The target is endoribonuclease L-PSP from Actinomycetes, or possibly one domain of it: MAGGSVFVKEIVRVPGLEETAEFGYSQCVRAGPLVFIAGQCGLNERHEVVSSDFLEQARTALDRVHAAVRAAGGTLGDIVAMTVFLTDTSLGRIFTALRREYFGGDFPASALIGVHSLMPTGAMIEIQAIAVLGASGQPNPTGGPNDCGRRGFRP

The starting design is a minibinder of 64 residues: MSERSPEEEALEREFEAIARELGADPLERAIFREIMEMPGISDEERRSDIAQLHELWRRRRAAR

The predicted pose of the binder on its target:
């Protein structure tokens, strides 16, 4: 290792995702704090789209991205960038609504891009992502000590 | 500002009618709400998005 800040490329195995080396790519690559997540479609364990339902495909693609960042030692909040490929951009704001619900806040940088087709037959969405480990601060669990109003105070 | 326009009220009524007919789970309701509250989109875009959302729900039920 040279002196200085050289990050070594590490291939991260992602439990539940198929192995891809025979196709010339990796699902997840880590280089120091940087995590690169290959494009994820809404695929089941048989490597087929889960259904023709856009929202089911989109949620599954997000779940696969989440699994990859977890396998690399990160959390959902560590995702700093997303590139989203859609075969039908009229669904773009519907995806945005789903993503707002999925992340809850502190959203990644993003592009939503229309494409003619995606490689898996019937795929409507593919999500590529980049995470930086430790980029999110984990908020404290629930709010402050009062769940309040209903609890009697003694005056 | 918190009051719905007549168009927004019509979209709300449409949603509730479809939710009664087809059933709407919490995610479907949340997505509808997000689109209704999305800033920076035109009324035409909002109507188009809501129509697309309803079509997705109908197809999902028909495929079952």
């Amino acid at each position: 290792m040279a002196g200085g800040s050289v990050f070594v490329k590490e291939i991260v195995r992602v439990p539940g995702l198929e192995e891809t080396a025979e196709f010339g790519y990796s699902q997840c690559v880590r280089a120091g704090p940087l995590v690169f997540i290959a494009g994820q479609c809404g695929l089941n364990e048989r490597h087929e789209v889960v259904s023709s339902d856009f929202l089911e495909q989109a949620r599954t693609a997000l779940d696969r991205v989440h699994a990859a960042v977890r396998a690399a030692g990160g959390t959902l909040g560590d995702i700093v960038a997303m590139t989203v490929f859609l075969t039908d951009t009229s669904l773009g704001r519907i995806f945005t609504a789903l993503r707002r619900e999925y992340f809850g806040g502190d959203f990644p940088a993003s592009a939503l891009i229309g494409v003619h087709s995606l490689m898996p037959t019937g795929a409507m969405i593919e999500i590529q992502a980049i995470a930086v480990l430790g980029a999110s601060g984990q908020p404290n669990p629930t709010g402050g000590p009062n769940d309040c109003g209903r609890r009697g105070f003694r005056p | 500002m918190s009051e719905r326009s007549p168009e927004e009220e019509a979209l709300e009524r449409e949603f509730e009618a479809i939710a009664r007919e087809l059933g709407a789970d919490p995610l479907e309701r949340a997505i509808f709400r997000e689109i209704m509250e999305m800033p920076g989109i035109s009324d035409e875009e909002r109507r188009s998005d809501i129509a697309q959302l309803h079509e997705l729900w109908r197809r999902r039920r028909a495929a079952r």

The site on the target is mostly helical. Leu55, Leu91, Ile94, Ala97 and Leu98 offer a hydrophobic surface, accompanied by the polar Ser90 and Thr96 and the charged Arg93, Arg100 and Glu101. Nearby loops contribute Asp53 and Asp88. The binder meets this site with its second and third helices and the loop between them.

All structures and outcomes here are computed predictions, untested by experiment. Each mutant is built on, and compared with, the best design so far, called the template.

## Mutant 1: Ile35Leu

One would expect the Ile35Leu variant to bind the target more tightly than the starting design. In the binder's second helix, Ile35 rests against the target's Ile94, whereas leucine also reaches Arg93 and Ala97. Leucine branches one carbon farther from the backbone, which may let it cover this surface better, and it is comfortable in a helix. The gain comes even though the binder's Glu45 loses its salt bridge to the target's Arg93. This mutant becomes the template.

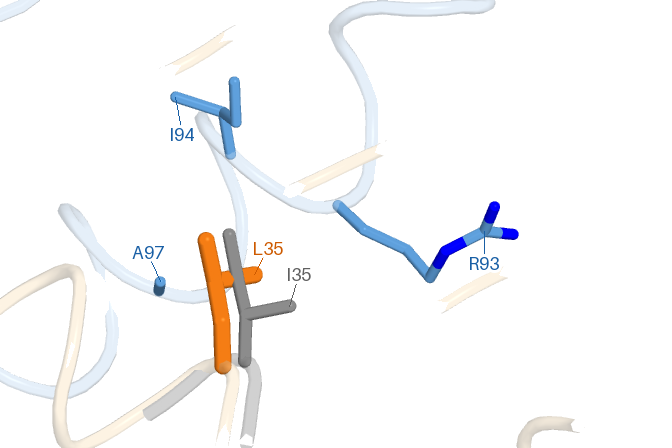
Ile35Leu, with the old side chain in gray, the new one in orange and the target's Arg93, Ile94 and Ala97 in blue. Here and below, any dashes link polar atoms that lie close in one sampled model; only those that persist from model to model count as bonds in the text.

## Mutant 2: Asp25Pro/Gln52Arg/Leu56Ile

Asp25Pro/Gln52Arg/Leu56Ile is predicted to make no real difference to binding. In the third helix, Arg52 keeps glutamine's hydrogen bond to the target's Ser90 and its contact with Leu91, and adds a salt bridge to Asp88. Residue 56 trades the target's Phe54 and Ile94 for Leu55. Pro25, in a loop, grazes the target's Arg59, where aspartate had no steady partner. Elsewhere, the binder's Glu28 pairs with that same arginine. These new interactions bring no net gain, and the template stays.

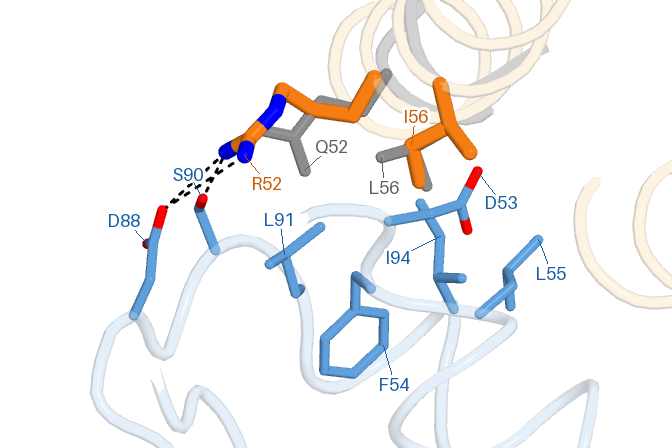
Gln52Arg and Leu56Ile, with target residues including Phe54, Leu55, Asp88, Ser90, Leu91 and Ile94.

## Mutant 3: Ile41Phe

Following Ile41Phe, the binder is predicted to hold the target less tightly. Ile41, in the connecting loop, only brushes the target's Arg93, while the phenylalanine ring lies against it. The binder's Met38 also gains contact with Ala97 and Arg100, but its Glu34 loses touch with Glu101. Aromatic rings often pair well with arginine, so the contacts do not readily explain the decline; perhaps the bulk disturbs the loop. The change is dropped.

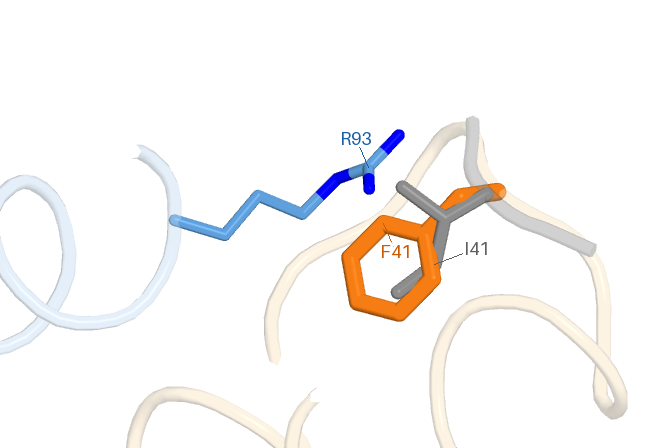
Ile41Phe beside the target's Arg93.

## Mutant 4: Leu56Ile

Carrying Leu56Ile alone, the binder should attach with about equal firmness, as modelled. As in mutant 2, this third-helix residue leaves the target's Phe54 and Ile94 and settles against Leu55. One hydrophobic arrangement seems to be worth about as much as the other for these equally sized side chains. The template keeps leucine.

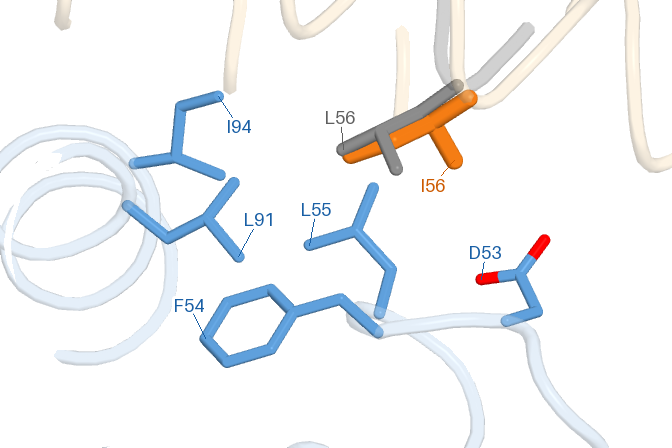
Leu56Ile near the target's Asp53, Phe54, Leu55, Leu91 and Ile94.

## Mutant 5: Asp49Met

The next change is Asp49Met, and the predicted outcome is a steep decline in binding. In the template, Asp49 reaches from the third helix to lie against the target's Arg93 and form a salt bridge with it. With methionine, the complex cannot be placed reliably, so there are no new contacts to interpret. A reasonable inference is that Arg93, surrounded by binder side chains, needs a negative partner, which methionine cannot supply. Asp49 stays.

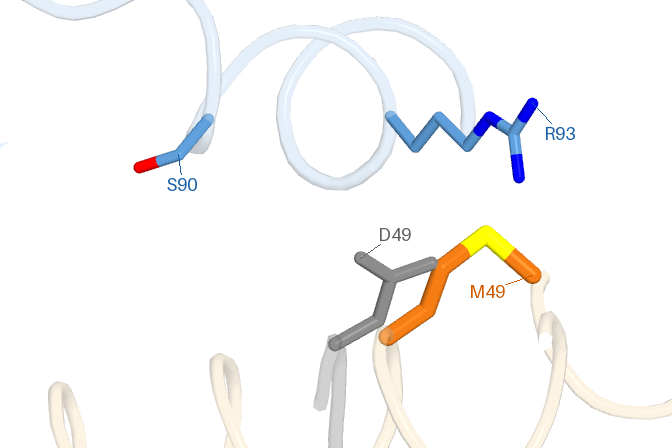
Asp49Met with the target's Ser90 and Arg93.

## Mutant 6: Leu35Val

One would expect the Leu35Val variant to bind far more weakly than the template. Leu35 spans the target's Arg93, Ile94 and Ala97, but the shorter valine just skims Ala97. The binder's Ile31 also loses Ala97, and the return of the salt bridge between its Glu45 and the target's Arg93 does not compensate. Leucine thus outperforms both isoleucine and valine, suggesting that this position needs reach as well as hydrophobicity. Leucine is retained.

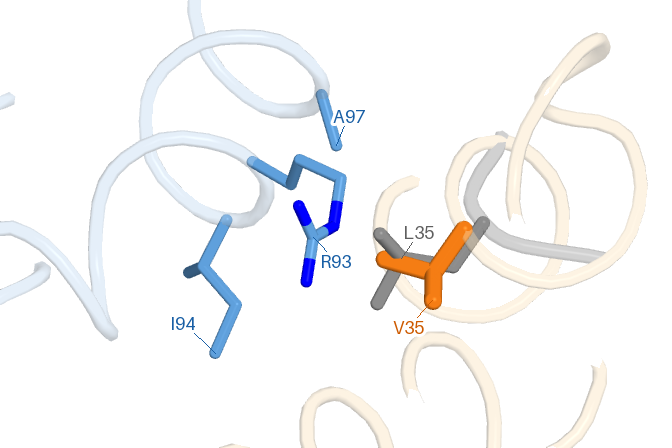
Leu35Val facing the target's Arg93, Ile94 and Ala97.

## Mutant 7: Ile18Val/Gln52Arg/Leu56Ile

Ile18Val/Gln52Arg/Leu56Ile is predicted to improve binding. Residue 18, in the first helix, has no lasting contact with the target before or after. Arg52 again adds a salt bridge to the target's Asp88 while keeping Ser90 and Leu91, and Ile56 again moves from Phe54 and Ile94 to Leu55. New salt bridges also join the binder's Arg33 to the target's Glu101 and the binder's Arg60 to the target's Glu56.

It is tempting to credit Arg52, since its long, positive side chain suits Asp88 and Leu56Ile alone is neutral. Yet mutant 2 has both changes and gains nothing. Pro25 may mask a benefit there, or Val18 may help indirectly here; these mutants cannot tell us which. All three changes enter the template together.

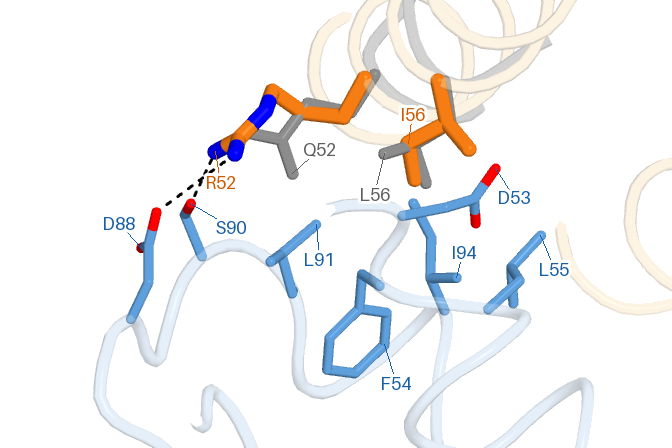
Gln52Arg and Leu56Ile, shown with the target's Phe54, Leu55, Asp88, Ser90, Leu91 and Ile94.

## Mutant 8: Glu34Arg

Following Glu34Arg, the binder is expected to bind less tightly. Glu34, in the second helix, lies across the target's Ala97, Arg100 and Glu101, attracted to Arg100 but uncomfortably near the like charge of Glu101. Arginine touches the same residues with the charges reversed, bridging to Glu101 and sitting close to Arg100. The binder's Arg33 loses its own bridge to Glu101, while its Asp25 gains one to the target's Arg59. The exchange looks even, but a positive charge beside Arg100 may be the costlier mismatch. The template is unchanged.

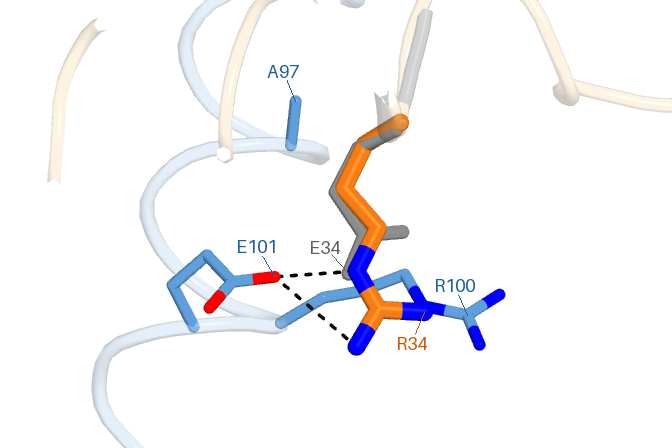
Glu34Arg against the target's Ala97, Arg100 and Glu101.

## Mutant 9: Met38Ser

Carrying Met38Ser, the binder is predicted to attach much less firmly. Met38 extends from the connecting loop to cover the target's Arg93 and Thr96, whereas serine makes no stable contact. The bridge from the binder's Arg33 to Glu101 also disappears. The stem of an arginine and the methyl of a threonine offer nonpolar surface, which the long, flexible methionine seems to exploit and a small polar group cannot. Methionine stays.

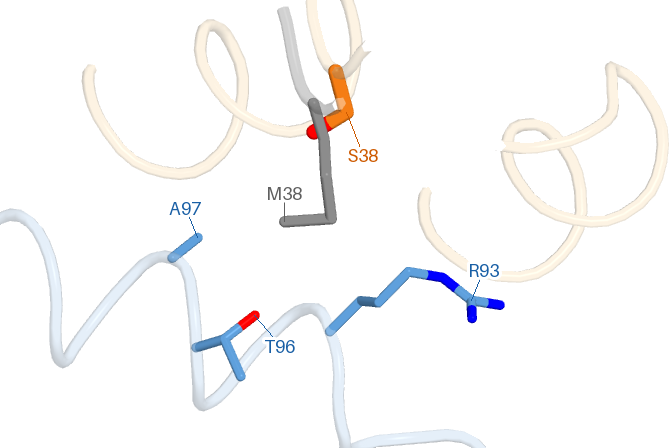
Met38Ser near the target's Arg93, Thr96 and Ala97.

## Mutant 10: Ile31Val/Asp49Ala/Ile56Phe

Three changes are made together, Ile31Val/Asp49Ala/Ile56Phe, and the computed outcome is a large decline in binding. In the second helix, Val31 keeps the target's Leu55 and Leu98 but no longer reaches Ala97. Ala49 gives up the salt bridge to Arg93 and makes only faint contact with it and Ile94. Phe56 leaves Leu55 for the target's Asp53, Phe54, Leu91 and Met124. Elsewhere, the binder's Met38 slips off Arg93, and its Glu28 approaches the like-charged Asp53.

Losing Asp49 is a plausible cause, given mutant 5, but no single change can be blamed. The broader contacts of Phe56 do not rescue the combination, and none of the three is kept.

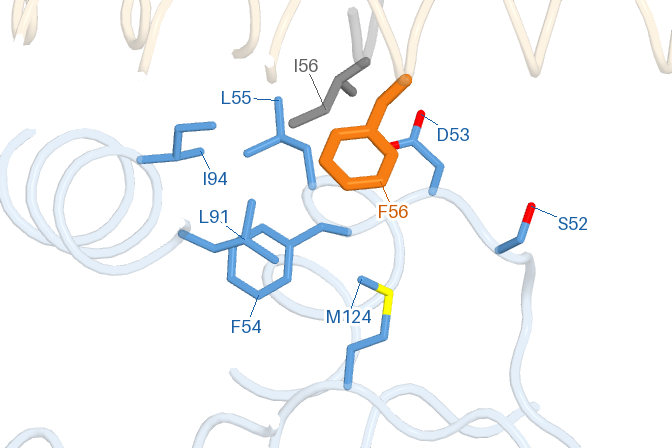
Ile56Phe among target residues including Asp53, Phe54, Leu55, Leu91 and Met124.

## Mutant 11: Trp57Met

One would expect the Trp57Met variant to bind more tightly than the template. Neither side chain at this third-helix position makes steady contact with the target. Next door, the binder's Ile56 gains the target's Ile94, while the salt bridges from Arg33 to the target's Glu101 and from Arg60 to its Glu56 are lost. Removing the bulky ring may let the helix settle better on the hydrophobic surface, though the contacts offer only that indirect clue. Met57 joins the template.

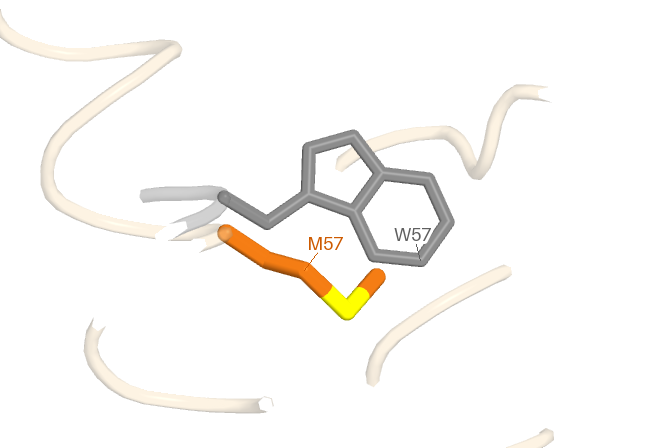
Trp57Met, with no target residue close enough to be drawn.

## Mutant 12: Arg52Tyr

Arg52Tyr is expected to impair binding severely. Arg52 combines a salt bridge to the target's Asp88, a hydrogen bond to Ser90 and contact with Leu91. Tyrosine gives these up and simply rests against Ser90. The earlier glutamine also managed the hydrogen bond and the Leu91 contact, so the failing may be as much the stiff ring's shape as its lack of charge. Arginine remains.

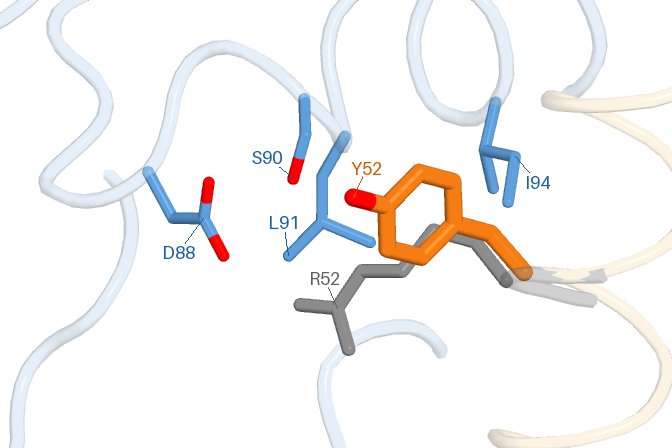
Arg52Tyr with the target's Asp88, Ser90, Leu91 and Ile94.

## Mutant 13: Leu53Tyr

Following Leu53Tyr, the modelled binder holds the target less tightly. Leu53, in the third helix, is only just within reach of the target's Ile94, and tyrosine makes fuller contact. The binder's Arg52, Ile56 and Arg60 pick up Ile94, Leu91 and Leu55 respectively, but Ile31 on the second helix loses Ala97. The larger ring may favor one helix's fit at the expense of the other's. The change is not adopted.

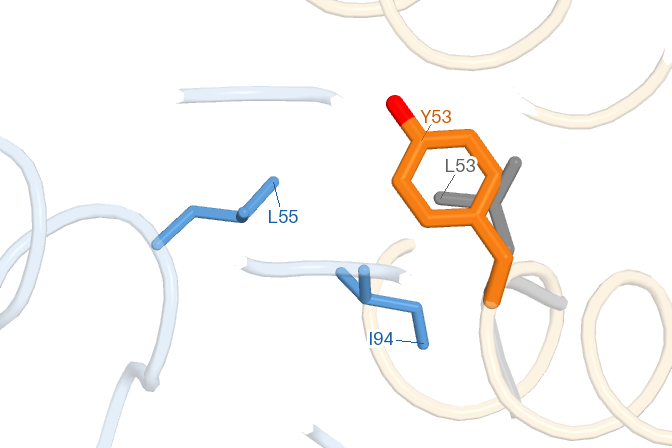
Leu53Tyr near the target's Leu55 and Ile94.

## Mutant 14: Glu34Ile

Carrying Glu34Ile, the binder is expected to attach about as firmly as the template. Isoleucine still lies against the target's Ala97 and Arg100, but sheds both the salt bridge to Arg100 and the awkward contact with Glu101. The loss and the relief may cancel. Read alongside mutant 8, this suggests that the position can do without a negative charge but takes poorly to arginine. Glu34 stays.

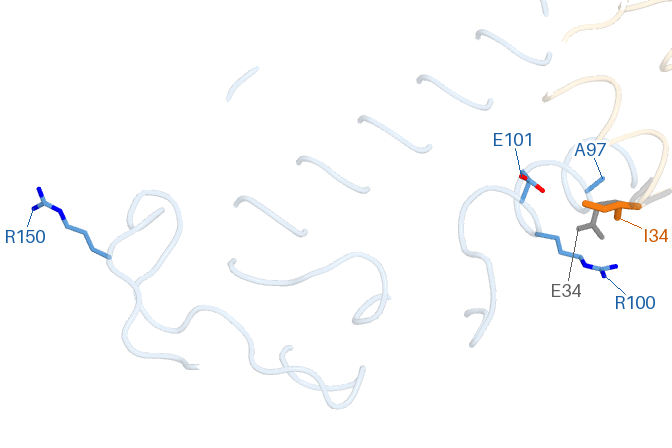
Glu34Ile with the target's Ala97, Arg100, Glu101 and Arg150.

## Mutant 15: Glu37Ser

The change here is Glu37Ser, and the predicted outcome is essentially unaltered binding. Neither glutamate nor serine at this second-helix position engages the target consistently, so there is apparently little to lose. Compare the neighboring Met38, where the same small replacement removes real contacts. The template keeps Glu37.

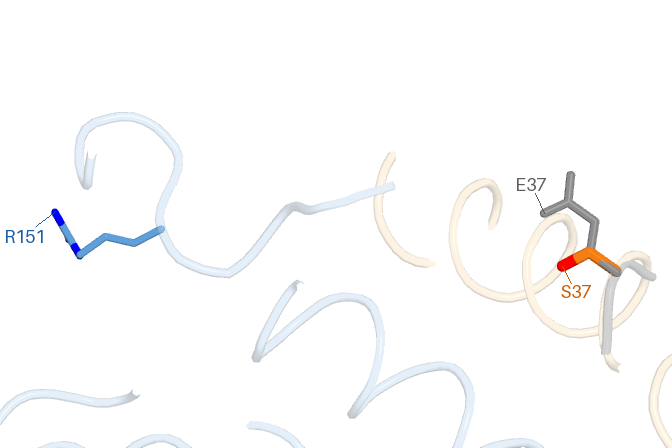
Glu37Ser and the target's Arg151.

## Mutant 16: Glu45Arg

One would expect the Glu45Arg variant to bind more weakly than the template. Glu45, in the third helix, touches the target's Arg93 without forming a salt bridge. Arginine keeps the contact but puts one positive charge beside another, and that repulsion is the likely cost. Glutamate is retained.

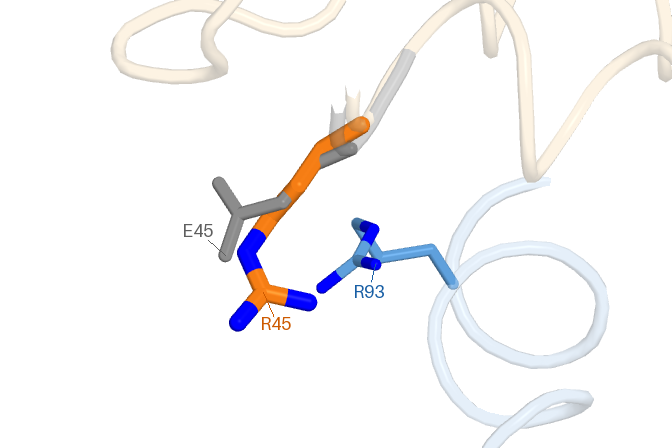
Glu45Arg next to the target's Arg93.

## The final design

The best design is mutant 11, which carries Ile18Val/Ile35Leu/Gln52Arg/Leu56Ile/Trp57Met. It is predicted to bind far better than the starting design, and its interface is modelled with confidence.

Its sequence is: MSERSPEEEALEREFEAVARELGADPLERAIFRELMEMPGISDEERRSDIARLHEIMRRRRAAR

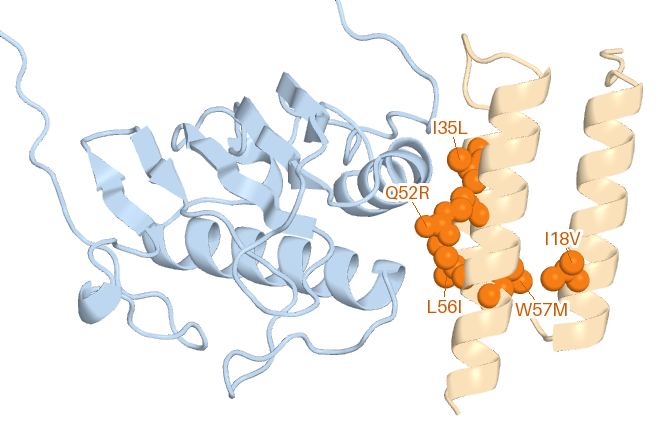
The final complex, with the target in pale blue, the binder in pale orange and the side chains that differ from the start as orange spheres.

## What this target wants

The predictions favor aliphatic side chains over the target's hydrophobic surface. Leucine at binder position 35 is preferred for covering Arg93, Ile94 and Ala97. Leu27 and Ile31 extend this cover to Leu98 and Leu55, though neither is varied alone, and position 56 accepts leucine or isoleucine. Met38 should stay, lying across the target's Arg93 and Thr96.

Among polar contacts, the predictions favor Asp49 as the partner of the target's Arg93. Position 52 is best served by a long, flexible hydrogen-bond donor for Ser90, with arginine also reaching Asp88. The binder's Arg60 pairs with the target's Asp53, but its importance is untested. Position 34 takes glutamate or isoleucine, position 37 tolerates serine, and methionine is preferred to tryptophan at 57, away from direct contact.

The modelled results argue against shortening residues 35 or 38, removing the acid at 49, placing arginine at 34 or 45 beside the target's own arginines, and introducing aromatic rings at 41, 52 or 53. Extra contacts alone do not promise tighter predicted binding; shape and charge have to suit the surface they meet.